A binder for this site on a Duf167 domain protein from Sclerotiniaceae faces a chemically mixed surface. The site is mostly helical, and its leucines and methionine lie among acidic, basic and polar side chains. The problem is to shield nonpolar groups from water without leaving nearby charges buried and unpaired. Nothing here is measured in a laboratory: all structures and outcomes are computed.

Target sequence: MASIIPTMKCTAGGFLKIVKQTIHLSCHVKPNSSASRVGVKAFSDTSSSIEVCVAQPARDNEANKGVVEVLSHILKCPKTDLEVIRGKTSKNKIIAYKGIEDLLANDSLAELTLEGVRQRLQMASRTAEP

Starting minibinder sequence: GKGEEEIYKEEKKLAMRRLKRIRRALKEGLLNKKVRKFLIRDLEEYADFQFPDDKEMRELYKKVIEKLKKKLSQ

Backbone model:
């Protein structure tokens, strides 16, 4: 009997998903956080968004800069690879992780890359807990 | 607590699935040299972080990492 293994396109809750040669991250951003609380909070694979605490205030795109800075550090990528593409004036934001076309070039690489991004977020959520 | 044990079991399940996918992709020749180097680093970091005392997982990670390293020399 032949086994068919489905291609993973997103996390179970959908907070990470592959869209048009990018990865979209669904984030709930909490501004005005103390330095000790800045970072990604605990999540599960069934989460629909990840909570990201940033030090910046909620105004004048400061929170947008903050979430990009936090994710840039976690993903070990330049800030220019990350863009807030939805929710620029909302706590509920979608960030696109761009410039990774080579890592998404086929289904096998895309699955491995999605899994790797999830693992980096998981490590950060455990390391950043006060 | 039960919550912590369940989370650990889920992480272990996802990690084993990832290792299986890496082995398949390596066998099928789908991983270029840069991706293999990236994976080795990430696997070593994550195994140390998530499974420092899990002998079963450390052995599984060791085997996959060794296969990735062997292909780099070829």
């Amino acid at each position: 009997m032949a086994s068919i293994i489905p291609t993973m396109k997103c996390t179970a809750g959908g907070f990470l998903k592959i869209v048009k040669q990018t990865i979209h991250l669904s984030c709930h951003v909490k501004p005005n956080s103390s330095a000790s609380r800045v970072g990604v909070k605990a999540f599960s694979d069934t989460s629909s968004s990840i909570e990201v605490c940033v030090a910046q205030p909620a105004r004048d795109n400061e929170a947008n800069k903050g979430v990009v800075e936090v994710l840039s550090h976690i993903l070990k990528c330049p800030k220019t690879d990350l863009e807030v593409i939805r929710g620029k004036t909302s706590k509920n934001k979608i960030i696109a992780y761009k410039g990774i076309e080579d890592l998404l070039a086929n289904d096998s690489l895309a699955e491995l890359t999605l899994e790797g991004v999830r693992q980096r977020l998981q490590m950060a959520s455990r390391t950043a807990e006060p | 607590g039960k919550g912590e044990e369940e989370i650990y079991k889920e992480e272990k399940k996802l990690a084993m699935r990832r290792l299986k996918r890496i082995r398949r992709a390596l066998k099928e020749g789908l991983l270029n040299k840069k991706v293999r180097k990236f994976l080795i680093r990430d696997l070593e970091e994550y195994a140390d972080f998530q499974f420092p005392d899990d002998k079963e997982m450390r052995e599984l990670y060791k085997k996959v990492i060794e296969k990735l390293k062997k292909k780099l020399s070829q």

The starting binder presents two helices. On the first, E11 forms a salt bridge with target R118, R18 and R21 pair with target E115, and I22 rests on target L112. On the second, V35 meets target L109, D42 and E45 pair with target R120 and K76 respectively, and Y46 and F49 lie against target M123. Each design applies edits to the incumbent, the best binder so far, and is compared with it. Edits always refer to binder residues.

## Design 1

Following I7R/D42L, the binder is predicted to hold the target far less tightly. I7, on the first helix, only grazes target R126, whereas D42 forms a salt bridge with target R120. Leucine cannot supply that charge pairing, and arginine may bring a positive charge near another. The variant yields no reliable model of the complex, and the two effects cannot be separated.

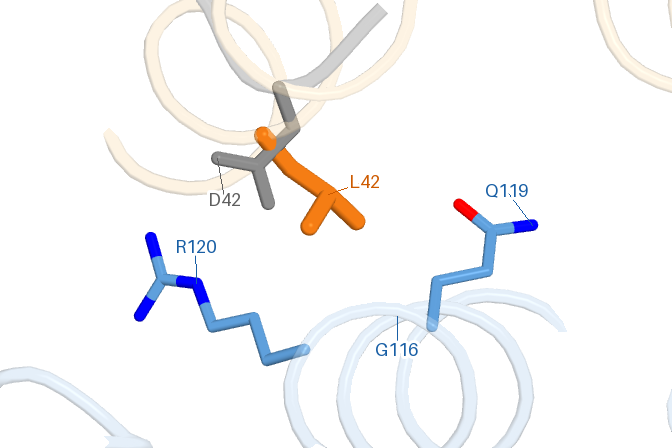
D42L beside target G116, Q119 and R120, with the old side chain gray, the new one orange and target residues blue. Here and below, any dashes link polar atoms that lie close in one sampled model; the description keeps to bonds found in a majority of the models.

## Design 2

E45L/F49L falls far short of the incumbent in predicted binding. The edits remove the carboxylate that pairs with target K76 and the ring that lies on target M123 and R126. No dependable binding mode emerges. Leucine offers neither a charge nor a broad flat face, so either loss could matter.

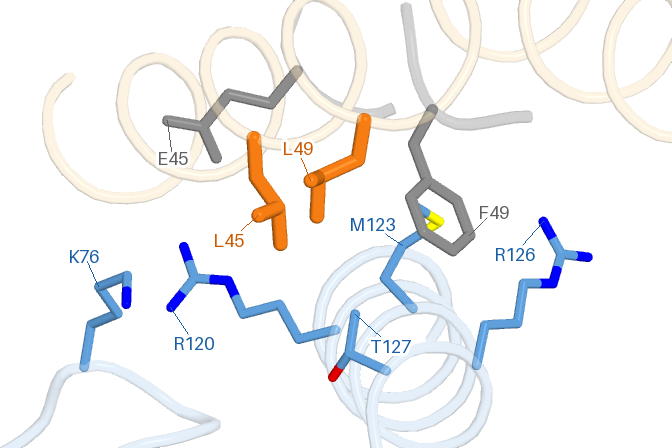
E45L and F49L with target K76, R120, M123, R126 and T127.

## Design 3

Predicted affinity after I7R/L14E/D42L turns out much lower. This repeats design 1 with an added acid on the first helix, where L14 lightly brushes target D45 and R118. The complex again cannot be modelled with confidence, so the glutamate does not rescue the other two edits.

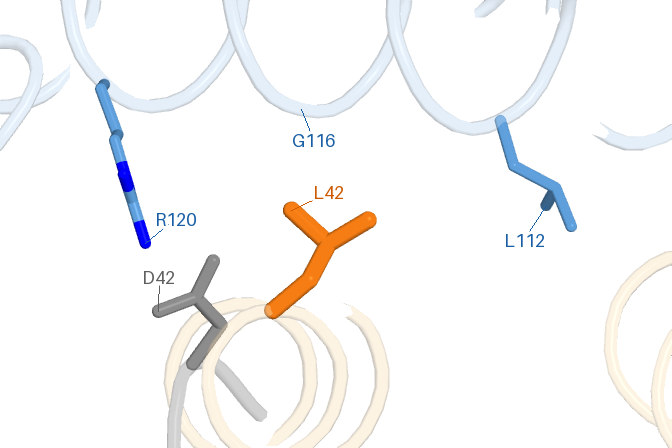
D42L with target L112, G116 and R120.

## Design 4

For I7R/L14E/Q50V, computed affinity is far below the incumbent's. R7 only skims target R126, as isoleucine did. E14 forms a salt bridge with target R118, and V50 reaches target M123, where Q50 had no steady contact. Meanwhile, binder E11 switches from target R118 to R126, and binder F49 loses its packing on that same R126. The new contacts may partly displace existing ones, though this does not readily explain so large a drop.

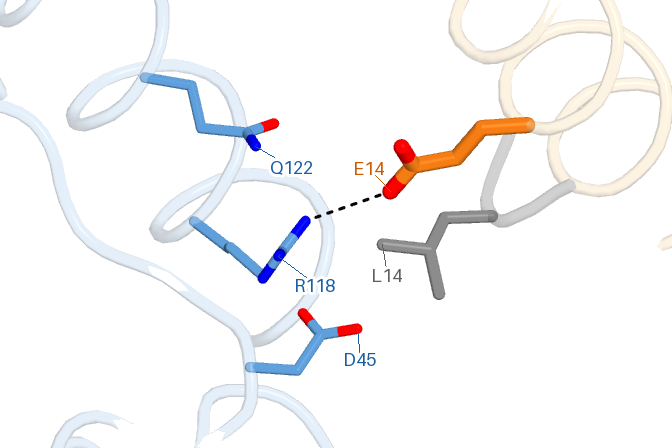
L14E with target D45, R118 and Q122.

## Design 5

L14F/V35F/D42W is expected to weaken binding greatly. F14 settles on target K9, F35 extends from target L109 to L103 and L112, and W42 trades the salt bridge with target R120 for packing on target E115, G116 and Q119. The binder shifts, picking up contacts near the target's N-terminus, while its R18 loses a hydrogen bond to the target L112 backbone and its packing on target E115. Binder E11 also parts from target R118. Three bulky rings together may force a poorer overall fit despite their local contacts.

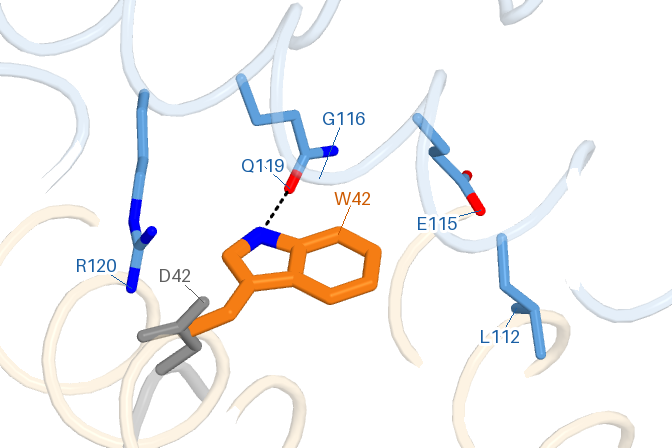
D42W with target L112, E115, G116, Q119 and R120.

## Design 6

With Q50V alone, the binder is predicted to bind much more loosely. Q50, on the second helix, has no steady target contact, yet its replacement leaves no credible bound arrangement. The contacts do not explain this. Valine's low helix propensity is one possible cause, and the edit may also have contributed to the drop in design 4.

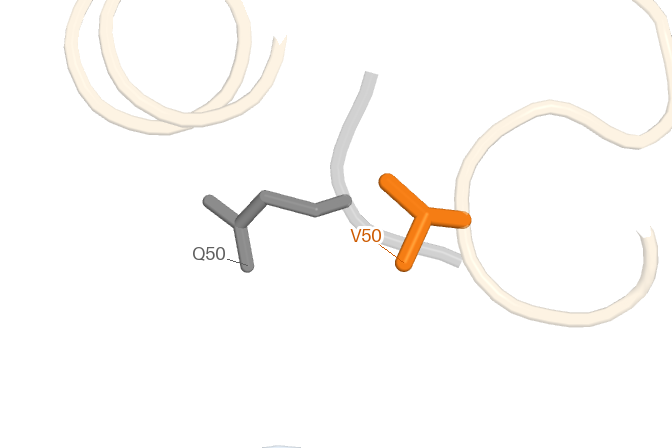
Q50V, with no target residue close enough to be drawn.

## Design 7

F38Y/R41Y/F49Y underperforms the incumbent by a wide predicted margin. F38 sits at the edge of target R120, R41 lies near the like charges of target K76 and R120, and F49 covers target M123 and R126. Removing R41 should ease repulsion, but each tyrosine brings a hydroxyl that needs water or a partner. With no trustworthy model of the complex, the cost cannot be assigned to a position.

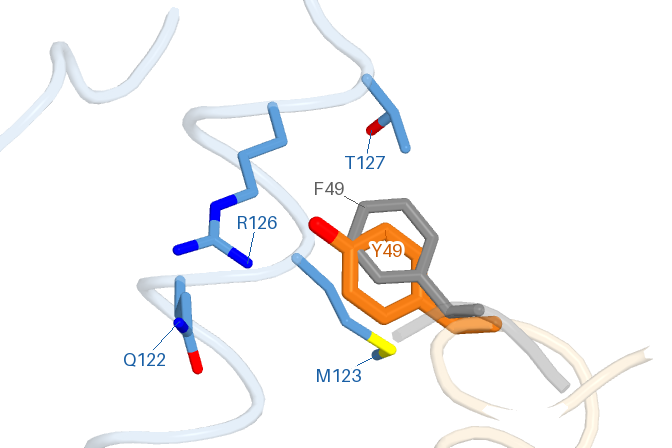
F49Y with target Q122, M123, R126 and T127.

## Design 8

Modelled affinity following K12R/R18Y/I22V is much lower. K12 has no steady contact, but R18 both packs and pairs with target E115 and hydrogen bonds to target Q119 and the L112 backbone. Tyrosine cannot reproduce that network, and valine shortens the reach of position 22 toward target L112. These are plausible costs, although the binder finds no well-defined placement in which to check them.

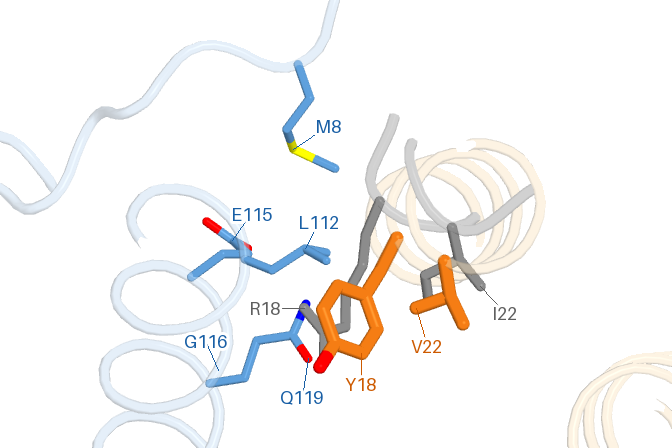
R18Y and I22V with target M8, L112, E115, G116 and Q119.

## Design 9

The computed affinity of R18T/L39F lies far below that of the incumbent. Threonine has neither the length nor the charge of R18, and phenylalanine enlarges a second-helix residue that scarcely reaches target L112. The bound arrangement is again unresolved. Replacement of R18 is the feature shared with design 8, which makes it a suspect without isolating it.

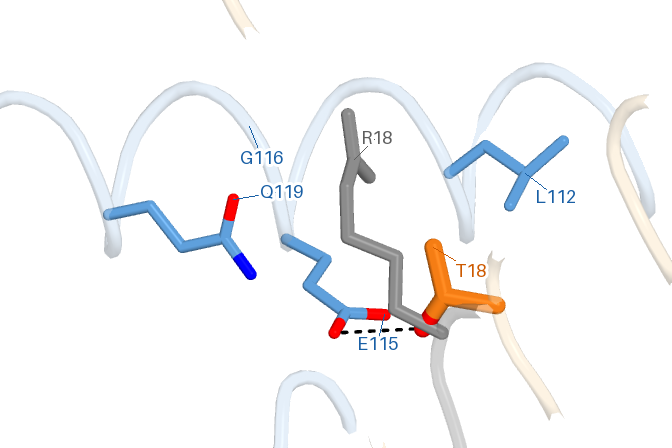
R18T with target L112, E115, G116 and Q119.

## Design 10

I7R/V35A/L39F is expected to strengthen binding. F39 now packs against target L109, L112 and T113, while A35 gives up valine's contact with target L109 and just brushes target L103. R7 has no steady partner. The binder shifts, bringing its R21 onto target L112, its F38 onto target T113 and its K34 into a hydrogen bond with the target G99 backbone, at the cost of the bridge from its E11 to target R118.

A reasonable inference is that the small residue at 35 makes room for a ring one helical turn away to cover the target's leucines, though no edit is tested alone. All three carry forward in the new incumbent.

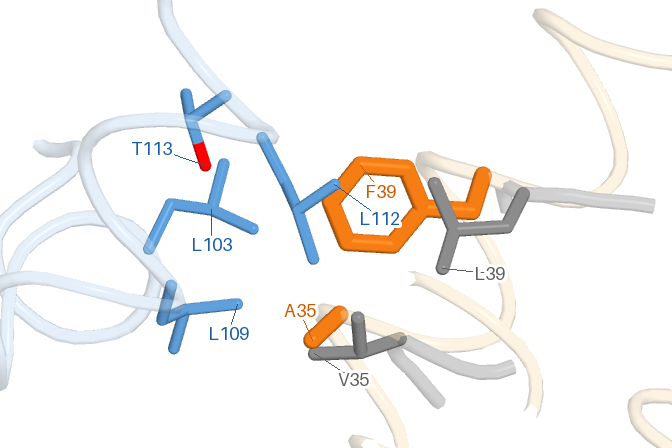
L39F and V35A with target L103, L109, L112 and T113.

## Design 11

After Y46Q, the binder is predicted to bind less tightly. Y46 spans target Q119 and M123, whereas glutamine keeps only the contact with Q119. This single edit suggests that a broad aromatic face suits the methionine and its neighbour better than a flexible amide does.

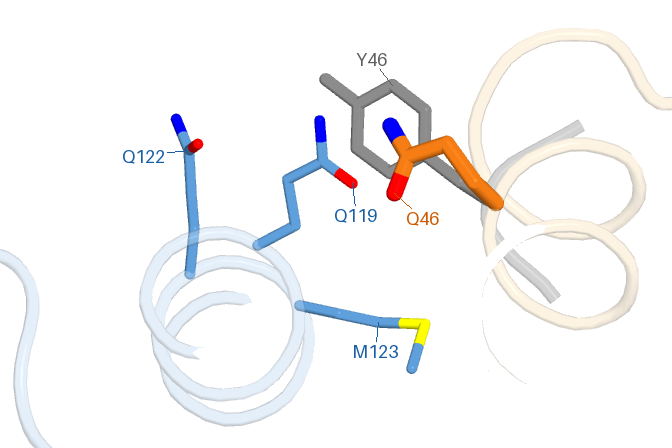
Y46Q with target Q119, Q122 and M123.

## Design 12

L14E/R18T trails the incumbent badly in predicted binding. L14 has no steady contact at this stage, while R18 still engages target E115 and the L112 backbone. No convincing complex is obtained. Losing a positive charge and adding a negative one near an acidic target residue could both hurt. As in designs 8 and 9, a large drop accompanies replacement of R18, but alongside another edit.

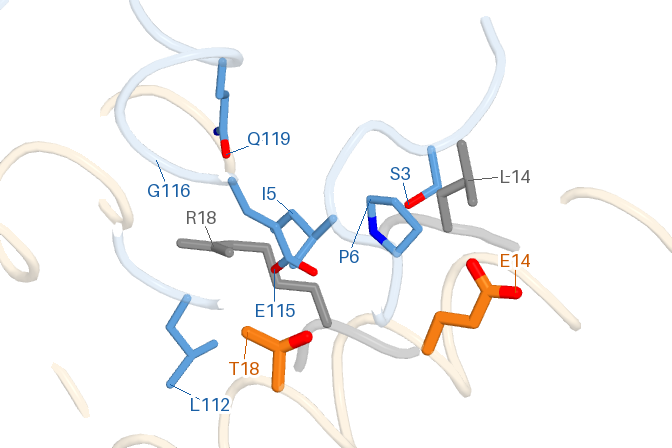
R18T and L14E with target S3, I5, P6, L112, E115, G116 and Q119.

## Design 13

Predicted affinity after R7Y comes out lower. Tyrosine packs on target P6, where arginine had no stable contact, and binder N32 gains packing on target D102. These added contacts do not account for the decline, and R7 is retained.

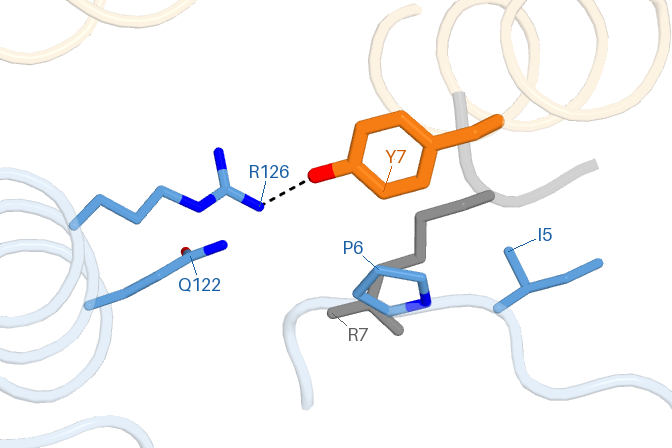
R7Y with target I5, P6, Q122 and R126.

## Design 14

For D42L, computed affinity is higher than the incumbent's, and the edit is kept. D42 packs on target G116 and pairs with target R120. Leucine packs on both, and binder E45 takes over the salt bridge. Binder R18 loses its hydrogen bond to the target L112 backbone and its packing on target E115, and binder F38 leaves target R120.

Glycine exposes a patch of helix that a nonpolar side chain can cover, which probably pays when another acid satisfies the arginine. Context matters: this sequence differs from design 1 only by V35A/L39F, so that pair appears to create the setting in which leucine helps.

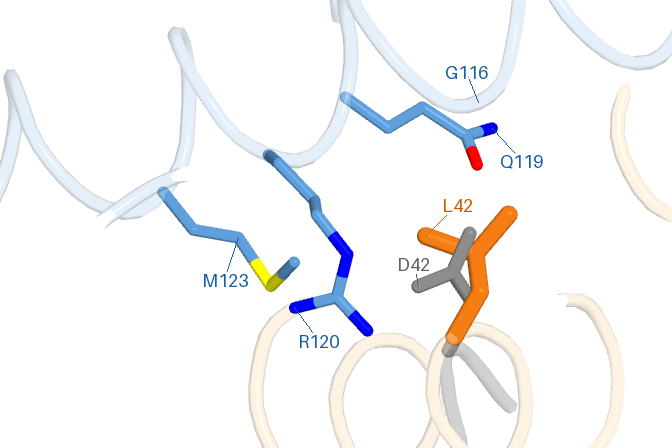
D42L with target G116, Q119, R120 and M123.

## Design 15

L30K/F38L is expected to leave binding about unchanged. In the binder's loop, K30 stays as marginal to target N106 and L109 as leucine was. L38 exchanges the ring's packing on target L103 and T113 for glancing contacts with these and with target Y97 and I100. Binder F39 loses target L109, but binder R7 and E11 reach target I4, and binder R18 regains packing on target E115. Gains and losses may cancel, and the incumbent stays.

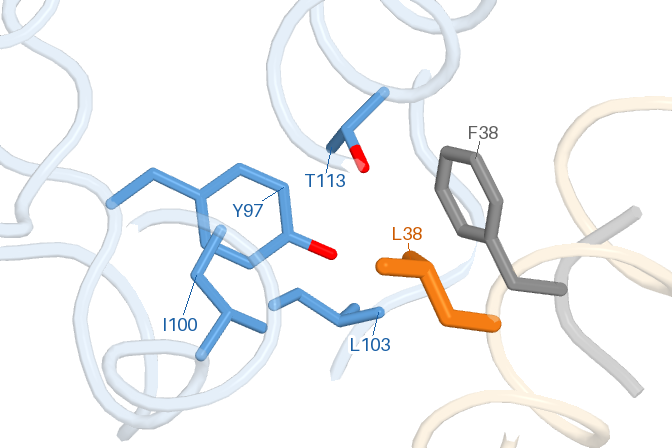
F38L with target Y97, I100, L103 and T113.

## Design 16

Following R41S/E45D, the binder is predicted to bind more tightly, and both edits are carried forward. R41 only skirts target K76 and R120, whereas S41 hydrogen bonds to target R120 through both side chain and backbone. D45, though shorter than glutamate, keeps the salt bridges to both basic residues and the packing on target M123. Replacing a positive charge with a small hydrogen-bonding group plausibly suits this basic patch, but the individual contributions remain unknown.

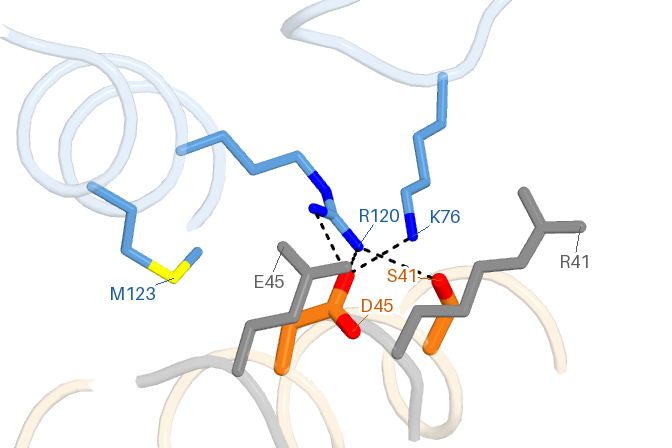
E45D and R41S with target K76, R120 and M123.

## Design 17

L14E/Y46Q underperforms the incumbent in predicted binding. Neither leucine nor glutamate at 14 makes a steady contact. Q46 hydrogen bonds to target Q119 and still touches target M123, but lacks the ring that packed on both. The result agrees with design 11, although a cost from L14E cannot be excluded.

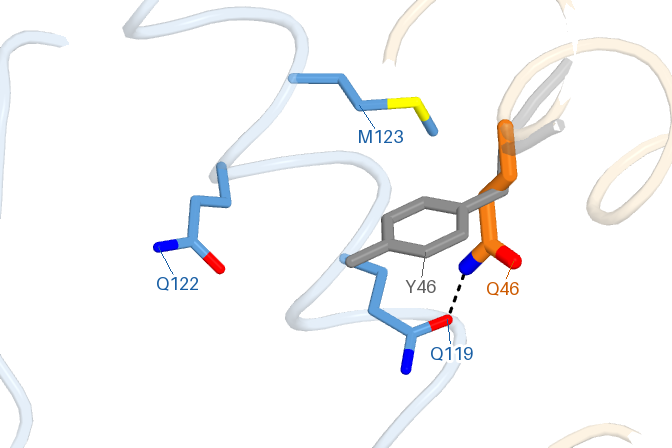
Y46Q with target Q119, Q122 and M123.

## What the predictions favor

The best binder overall is design 16, which carries I7R/V35A/L39F/R41S/D42L/E45D. Its interface is modelled with confidence, and its predicted binding is far stronger than that of the start.

Final sequence: GKGEEERYKEEKKLAMRRLKRIRRALKEGLLNKKARKFFISLLEDYADFQFPDDKEMRELYKKVIEKLKKKLSQ

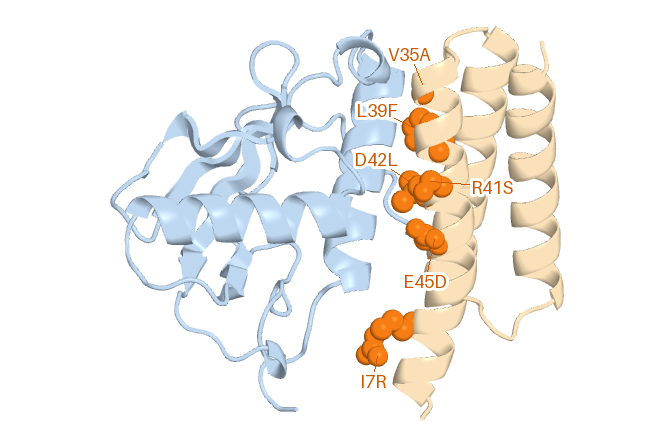
The whole final complex, with the target pale blue, the binder pale orange and side chains that differ from the start as orange spheres.

The predictions favor nonpolar cover for the target's leucines. Binder F39, accompanied by a small residue at 35, lies on target L109 and L112, with binder I22 also on L112. Binder F38 covers target L103 and T113, although leucine is tolerated there alongside L30K. Once A35 and F39 are in place, leucine at 42 suits target G116. Binder Y46 and F49 supply aromatic faces for target M123, with the more direct evidence supporting Y46.

Around this packing, the models favor complementary polar groups: an acid at binder position 45 for target K76 and R120, serine at 41 for target R120, and binder R18 and R21 against target E115. Binder N32 and K34 add hydrogen bonds to target D102 and the G99 backbone.

The predictions argue against Y46Q, R7Y and Q50V and, less directly, against replacing R18, changing E45 and F49 together to leucine, or adding several bulky rings at once. They favor judging each side chain together with its neighbours, since an extra contact does not reliably raise predicted affinity at this site.